Side-chain swaps in a minibinder against a Eubacteriales phage protein

The target was a phage protein from Eubacteriales, possibly a single domain of it: MSQFNFTVSYLDANGQKHDQEIYLDSQDYKRHYEQNYSTLMQNYPPDQAEKHILATKKHYIEETLAHQFGSHTALEYDVAEMIDTLDRDIKGAL

The starting minibinder was: SARTSAEISAAAFDLMWAYLDGDEAAAEDLERLRRENPDRISPQQAEALLDLIENNFLGSIRYRSSSRRFRSILEEFLALLRRVRRRRQ

Structure prediction before any mutation:
């Protein structure tokens, strides 16, 4: 089971706050950052490679949000929590 | 003030992310990095950075929705990287 549910918030055109559930699949997320992993580890110092891997994880989540809500919608969410949750599933998958 | 080819390459990728995260000044910093370092990126690093940009930015809705100024700056950086890759130095 690899699908996870998160709440994001946005403001509509009238300034009213709305909460909405989104779903992220941990295997899709893993596949996204894995395609960059070899290139980053082979060509950058380890601390820079780790920073960029984190950036690609964040990018996946934020692209998913932009696709669903549009790239100009101001969203409130905890991307660090989303990353932590998805990473725990990937590391703990039995 | 990147020093090595790898550090300049990493700084460029960092500036691209910073711009997408809302740091508008990152676009001009990326232009300056390109202008000030035209021969400092090795062919190996240019190939790696091209792969990363193509895999993460060029298909991105957030990139396609970005300002015309930033997209022009990135395209000039890509042109530099492609030229460097062809030189095989």
């Amino acid at each position: 089971m690899s699908q996870f549910n998160f709440t994001v918030s946005y403001l509509d055109a009238n300034g009213q706050k709305h909460d909405q559930e989104i779903y992220l699949d941990s295997q899709d997320y893993k596949r996204h950052y894995e395609q960059n992993y070899s290139t980053l580890m082979q060509n950058y110092p380890p601390d820079q490679a780790e920073k960029h891997i984190l950036a690609t994880k964040k990018h996946y989540i934020e692209e998913t949000l932009a696709h669903q809500f549009g790239s100009h919608t101001a969203l409130e969410y905890d991307v660090a929590e989303m990353i932590d949750t998805l990473d725990r599933d990937i590391k703990g998958a039995l | 003030s990147a020093r090595t080819s790898a550090e300049i390459s990493a700084a460029a990728f960092d500036l691209m992310w910073a711009y997408l995260d809302g740091d508008e000044a990152a676009a001009e910093d990326l232009e300056r990095l390109r202008r000030e370092n035209p021969d400092r990126i090795s062919p190996q690093q240019a190939e790696a950075l091209l792969d990363l940009i193509e895999n993460n930015f060029l298909g991105s809705i957030r990139y396609r929705s970005s300002s015309r100024r930033f997209r022009s700056i990135l395209e000039e950086f890509l042109a530099l990287l492609r030229r460097v890759r062809r030189r095989r130095q």

All structures and binding effects described here were predicted by computation, and none was measured.

1. The first variant carried Q45N, in the binder's third helix, where the glutamine hydrogen-bonded to the backbone of target N43. It came out level with the starting design in the prediction, so the start remained the current lead. The shorter amide only grazed N43, while binder N56 gained a hydrogen bond to target H32. The backbone bond seemed dispensable, or was offset by that gain.

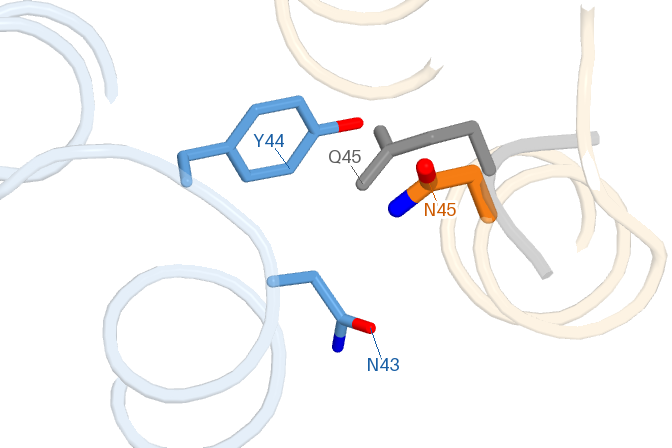
Q45N beside target N43 and Y44, with the old side chain in gray, the new one in orange and target residues in blue. Each close-up shows one of several predicted models, with close polar atoms joined by dashes; a bond that most other predictions lack is treated as absent in the text.

2. F13N replaced an aromatic ring in the binder's first helix that lay against target H52. The variant fell far behind in the prediction. It could not be placed reliably on the target, leaving no new contacts to read. A small polar amide probably could not supply the broad nonpolar face that phenylalanine offered the histidine.

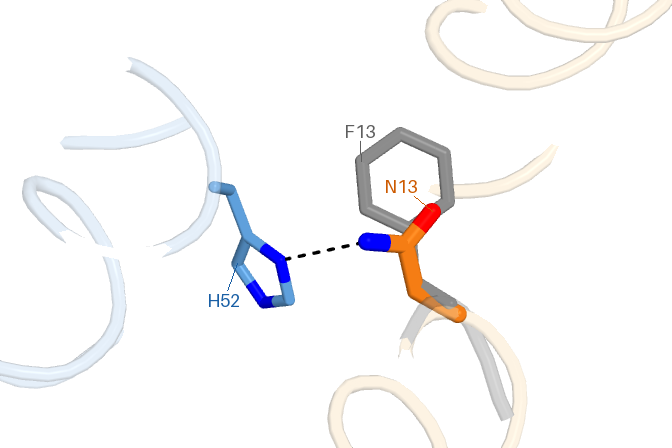
F13N with target H52.

3. In the third helix, binder A48 rested against target N43, and A48Y exchanged its methyl group for a phenol. The prediction put this far behind the current lead. No dependable complex emerged, which suggested that the helix sat too close to the target to admit a ring.

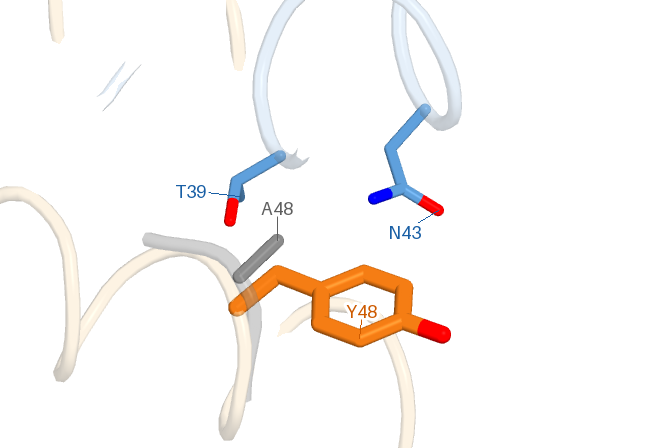
A48Y with target T39 and N43.

4. Q44L put a hydrophobic side chain where the binder's glutamine had hydrogen-bonded to target N43. The predicted standing was essentially unchanged, and the swap was not kept. Leucine cannot form that bond and only brushed N43, so the contact apparently contributed little.

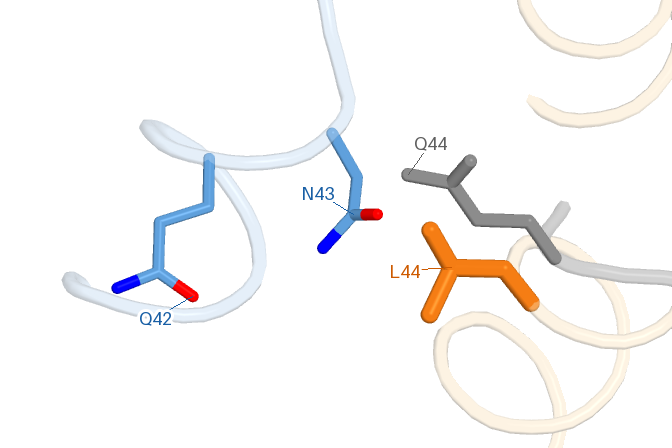
Q44L near target Q42 and N43.

5. L20V shortened a first-helix residue of the binder that had no consistent contact with the target. It came out ahead in the prediction and became the current lead. Valine stayed clear of the target too, and binder S65 lost its hydrogen bond to target S71. The contacts did not explain the gain, though a change in the binder's own packing was possible.

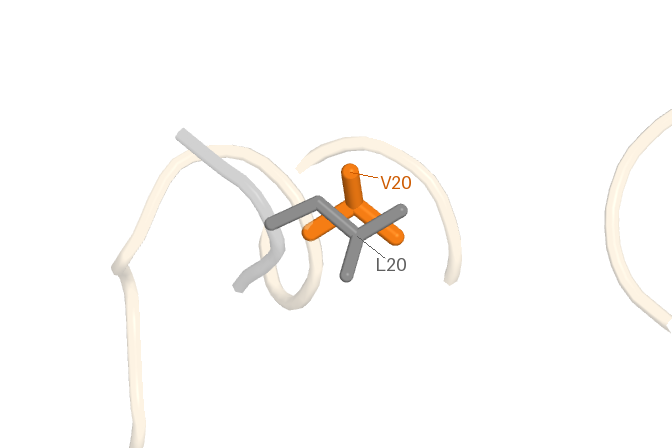
L20V, with no target residue near enough to be drawn.

6. A48L, built on the V20 design, enlarged the binder alanine that rested against target N43. This variant landed far behind in the prediction. As with tyrosine, no trustworthy binding arrangement was found. An aromatic and an aliphatic replacement had now fared alike, pointing to lack of room as the likely cause.

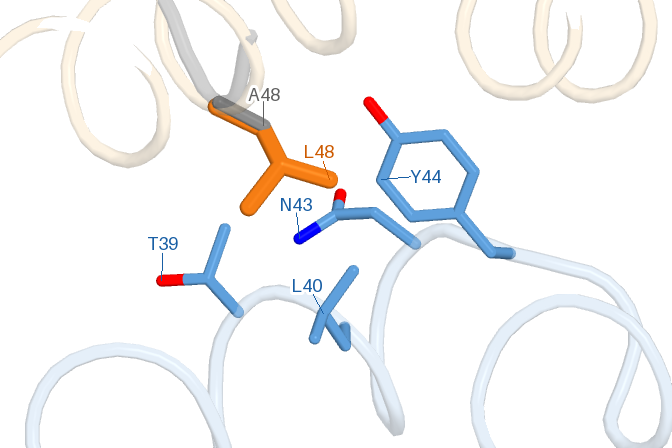
A48L laid onto the earlier design's pose, with target T39, L40, N43 and Y44.

7. Binder S60, in the loop before the fourth helix, lay against target E63. With S60R, the design came out far behind in the prediction. Arginine still touched E63 and hydrogen-bonded to target H32, and the bond from binder S65 to target S71 returned. These additions did not account for the setback; perhaps the loop could not comfortably hold so long a side chain.

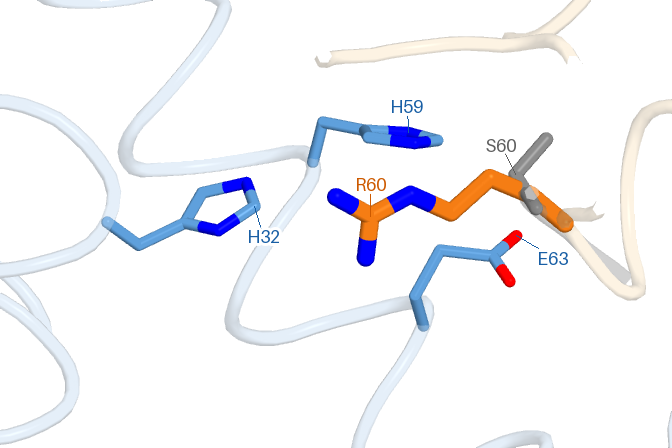
S60R with target H32, H59 and E63.

8. Q45K introduced a positive charge at the binder glutamine that, in the current lead, hydrogen-bonded to both the backbone and side chain of target N43. The prediction left it far behind. Lysine merely leaned on N43, and binder W17 lost touch with target T56. Since asparagine had given up hydrogen bonding here without penalty, lysine's charge or length was the likelier problem.

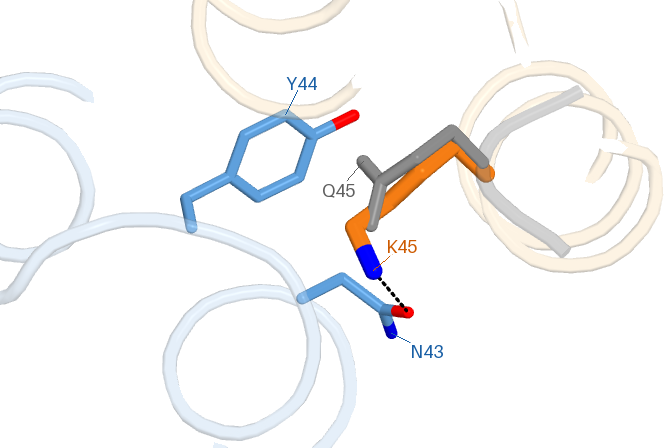
Q45K beside target N43 and Y44.

9. In the first helix, binder S9 both hydrogen-bonded to target Y44 and nestled against it. S9T, which added a methyl group, came out behind in the prediction. The hydrogen bond survived but the close packing did not, and binder A10, W17 and L52 lost contact with target Q48, T56 and T39, respectively. The branched side chain may have nudged the helices off their seat.

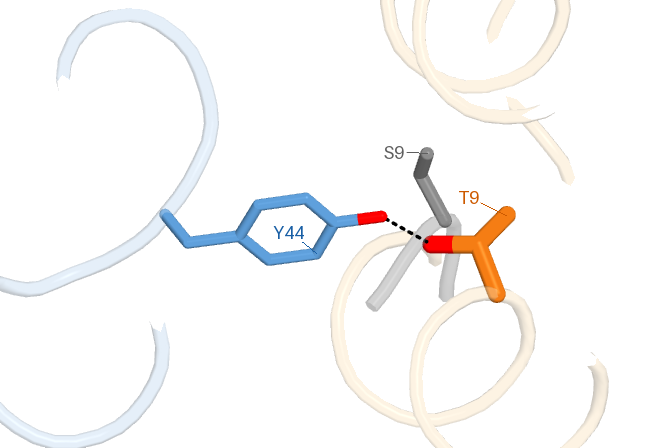
S9T with target Y44.

10. A6S added a hydroxyl near the start of the binder's first helix, where alanine only skimmed target N43 and Y44. In the prediction it finished behind the current lead. Serine also brushed target P45 and Q48 but made no hydrogen bond, and binder A10 shifted from target Q48 to H52. An unpartnered hydroxyl, along with serine's weaker preference for helices, could explain the loss.

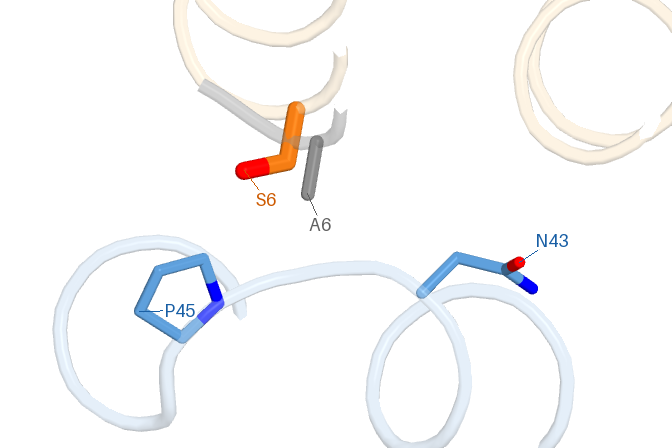
A6S near target N43 and P45.

11. Binder L52, in the third helix, fitted among target N36, T39, L40 and Y44, and L52V shortened it by a carbon. The swap came out far behind in the prediction. The variant had no convincing position on the target. Valine, branching close to the backbone, probably could not reach far enough to fill this partly hydrophobic hollow.

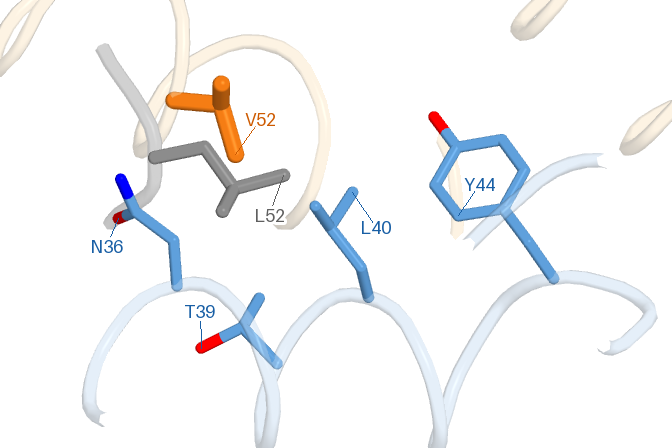
L52V among target N36, T39, L40 and Y44.

12. Q45H set an imidazole in place of the binder amide that hydrogen-bonded to target N43. This came out behind in the prediction. Histidine kept the backbone bond and pressed against target N43 and Y44, while binder A10 gained a backbone hydrogen bond with target H52. Binder W17 again parted from target T56, as it had with lysine. A modest, neutral amide seemed to disturb the fit least.

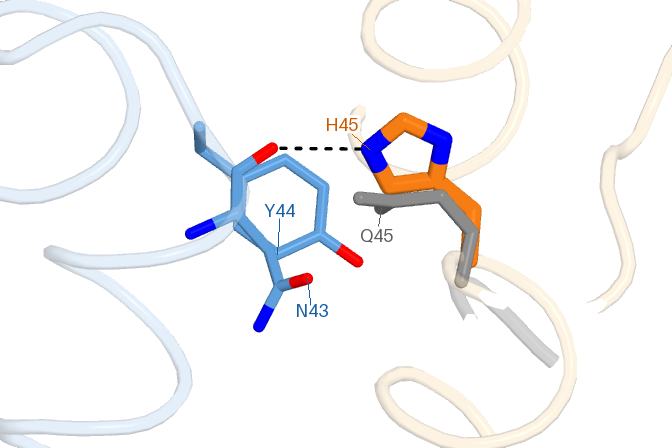
Q45H beside target N43 and Y44.

13. L52M offered a longer, unbranched side chain to the hollow that the binder's leucine occupied between target N36, T39, L40 and Y44. The prediction placed it far behind. Methionine reached only N36 and L40. Binder S9 also lost its hydrogen bond to target Y44, and binder W17 and N55 came away from target T56 and Q35. Taken with valine, this suggested that leucine's shape mattered beyond simple hydrophobicity.

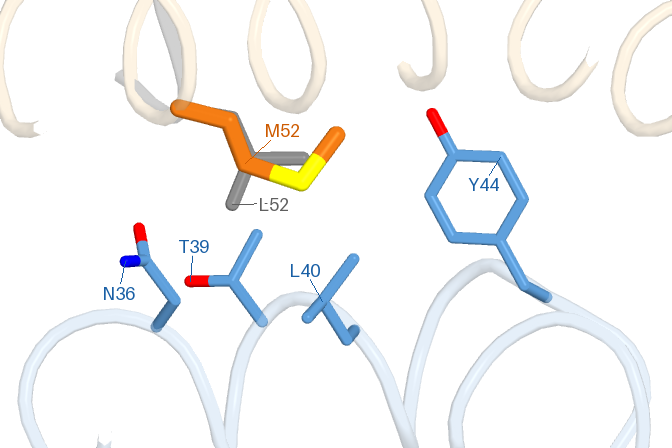
L52M among target N36, T39, L40 and Y44.

14. Binder D21 formed a salt bridge with target K58 while sitting near the like charge of target E62. D21Q neutralized it, and the variant came out behind in the prediction. Glutamine only grazed E62, with no bridge to K58, and binder N55 lost contact with target Q35. The attraction had apparently been worth more than the repulsion cost.

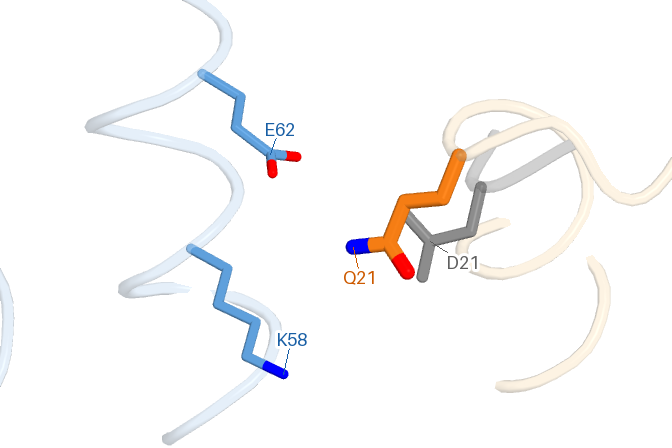
D21Q with target K58 and E62.

15. A10S added a hydroxyl to the first-helix binder alanine that lay against target Y44 and Q48. Coming out ahead in the prediction, it joined V20 in the current lead. Serine stayed against Y44 and hydrogen-bonded to target Q48 and H52, while binder N56 gained a bond to target H32. Unlike the serine at position 6, this one found polar partners, which probably explained the benefit.

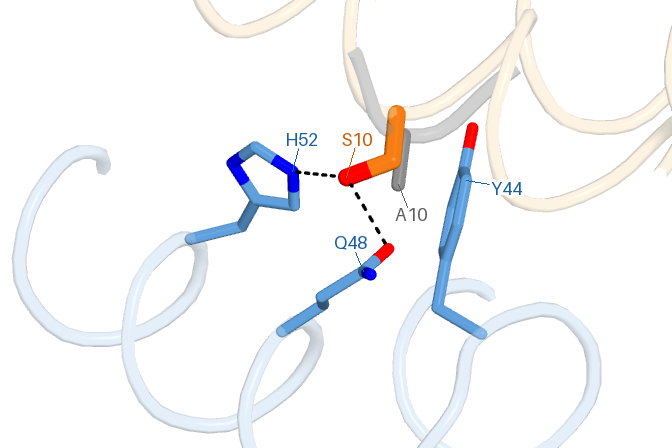
A10S with target Y44, Q48 and H52.

16. N56Q lengthened a third-helix binder amide that hydrogen-bonded to target H32 and N36 and, through a backbone bond, to H59. It dropped far behind in the prediction. The H32 and H59 bonds remained, but the N36 bond disappeared and binder W17 left target T56. The extra methylene likely carried the amide past the position from which it could serve both H32 and N36.

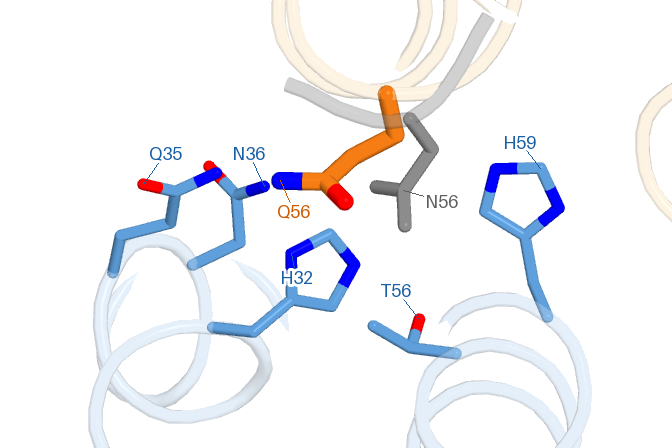
N56Q with target H32, Q35, N36, T56 and H59.

17. S10W put an indole where the binder's serine touched target Y44 and hydrogen-bonded to Q48 and H52. The variant came out far behind in the prediction. Tryptophan lay against target K51 and H52, without the serine's bonds. Binder A6 and Q45 gained contact with target Y44, and binder L52 with target H52. However, binder D14 lost its salt bridge to target K51, and binder W17 left target A55 and T56. The bulky ring seemed to have levered the first helix out of place.

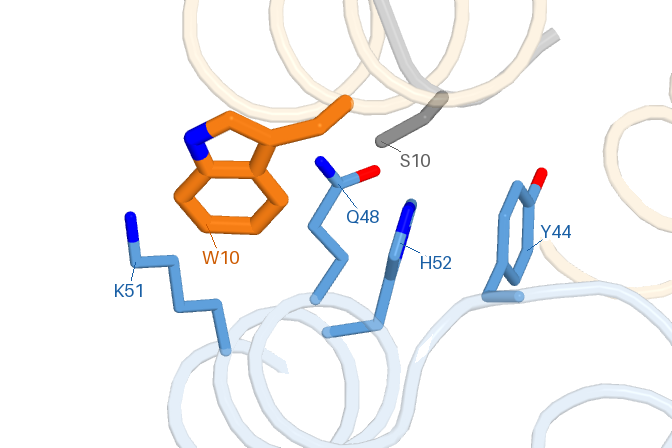
S10W with target Y44, Q48, K51 and H52.

18. Binder W17 covered target A55, T56 and H59, and W17F reduced it to a single ring. The swap came out ahead in the prediction and was carried forward with S10 and V20. Phenylalanine covered the same residues. Binder F13 now reached target T56, and binder D14 and D51 gained hydrogen bonds to target H52 and T39, though binder S60 lost its packing against target E63. The smaller ring probably let the helices settle more closely.

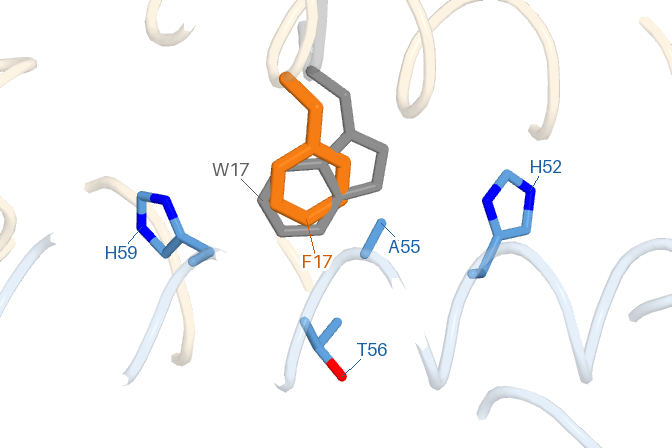
W17F with target H52, A55, T56 and H59.

19. In the fourth helix, binder R62 lay along target E62, formed salt bridges with E62 and E63, hydrogen-bonded to H59 and made a backbone bond with E63. R62Q removed its charge and came out behind in the prediction. Glutamine held on only to H59, and binder S60 and S65 lost their hydrogen bonds to target E63 and S71. The positive charge had probably anchored this whole segment to the acidic patch.

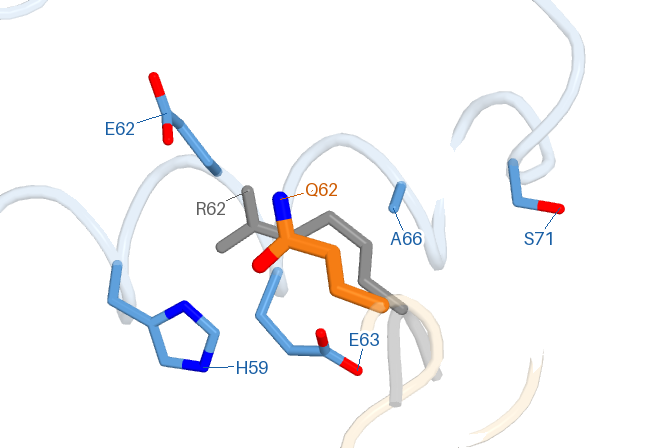
R62Q with target H59, E62, E63, A66 and S71.

The best design combined A10S, W17F and L20V, and came out far ahead of the start in the prediction, with a confidently modelled interface. Its sequence was: SARTSAEISSAAFDLMFAYVDGDEAAAEDLERLRRENPDRISPQQAEALLDLIENNFLGSIRYRSSSRRFRSILEEFLALLRRVRRRRQ

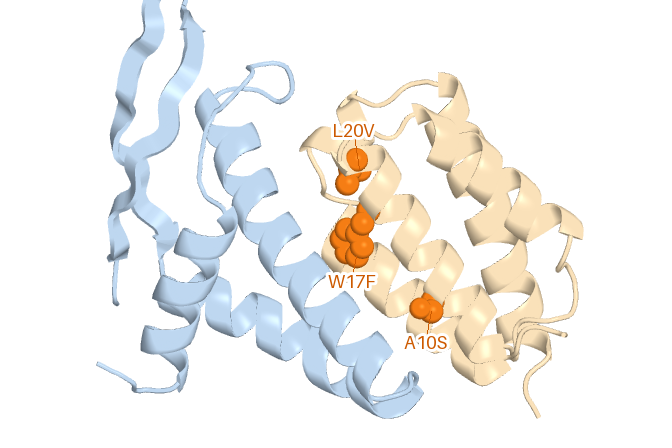
The final complex, with the target in pale blue, the binder in pale orange and the side chains that differ from the start as orange spheres.

For this target, the predictions favored closely fitted nonpolar side chains: phenylalanines at binder positions 13 and 17 over target H52, A55, T56 and H59, and leucine at binder position 52 among target N36, T39, L40 and Y44. Around these they favored short polar groups, with binder S9 bonding to target Y44, S10 to Q48 and H52, and N56 to H32 and N36. Complementary charges were preferred where binder D21 faced target K58 and binder R62 faced target E62 and E63. Valine was favored at binder position 20, for reasons the contacts left open.

Binder position 44 tolerated leucine and position 45 asparagine, but lysine and histidine at 45 were disfavored. The predictions also argued against added bulk at binder positions 9, 48, 56 and 60, a large ring at 10, a hydroxyl at 6, a small polar residue at 13, reshaping L52, and neutralizing D21 or R62.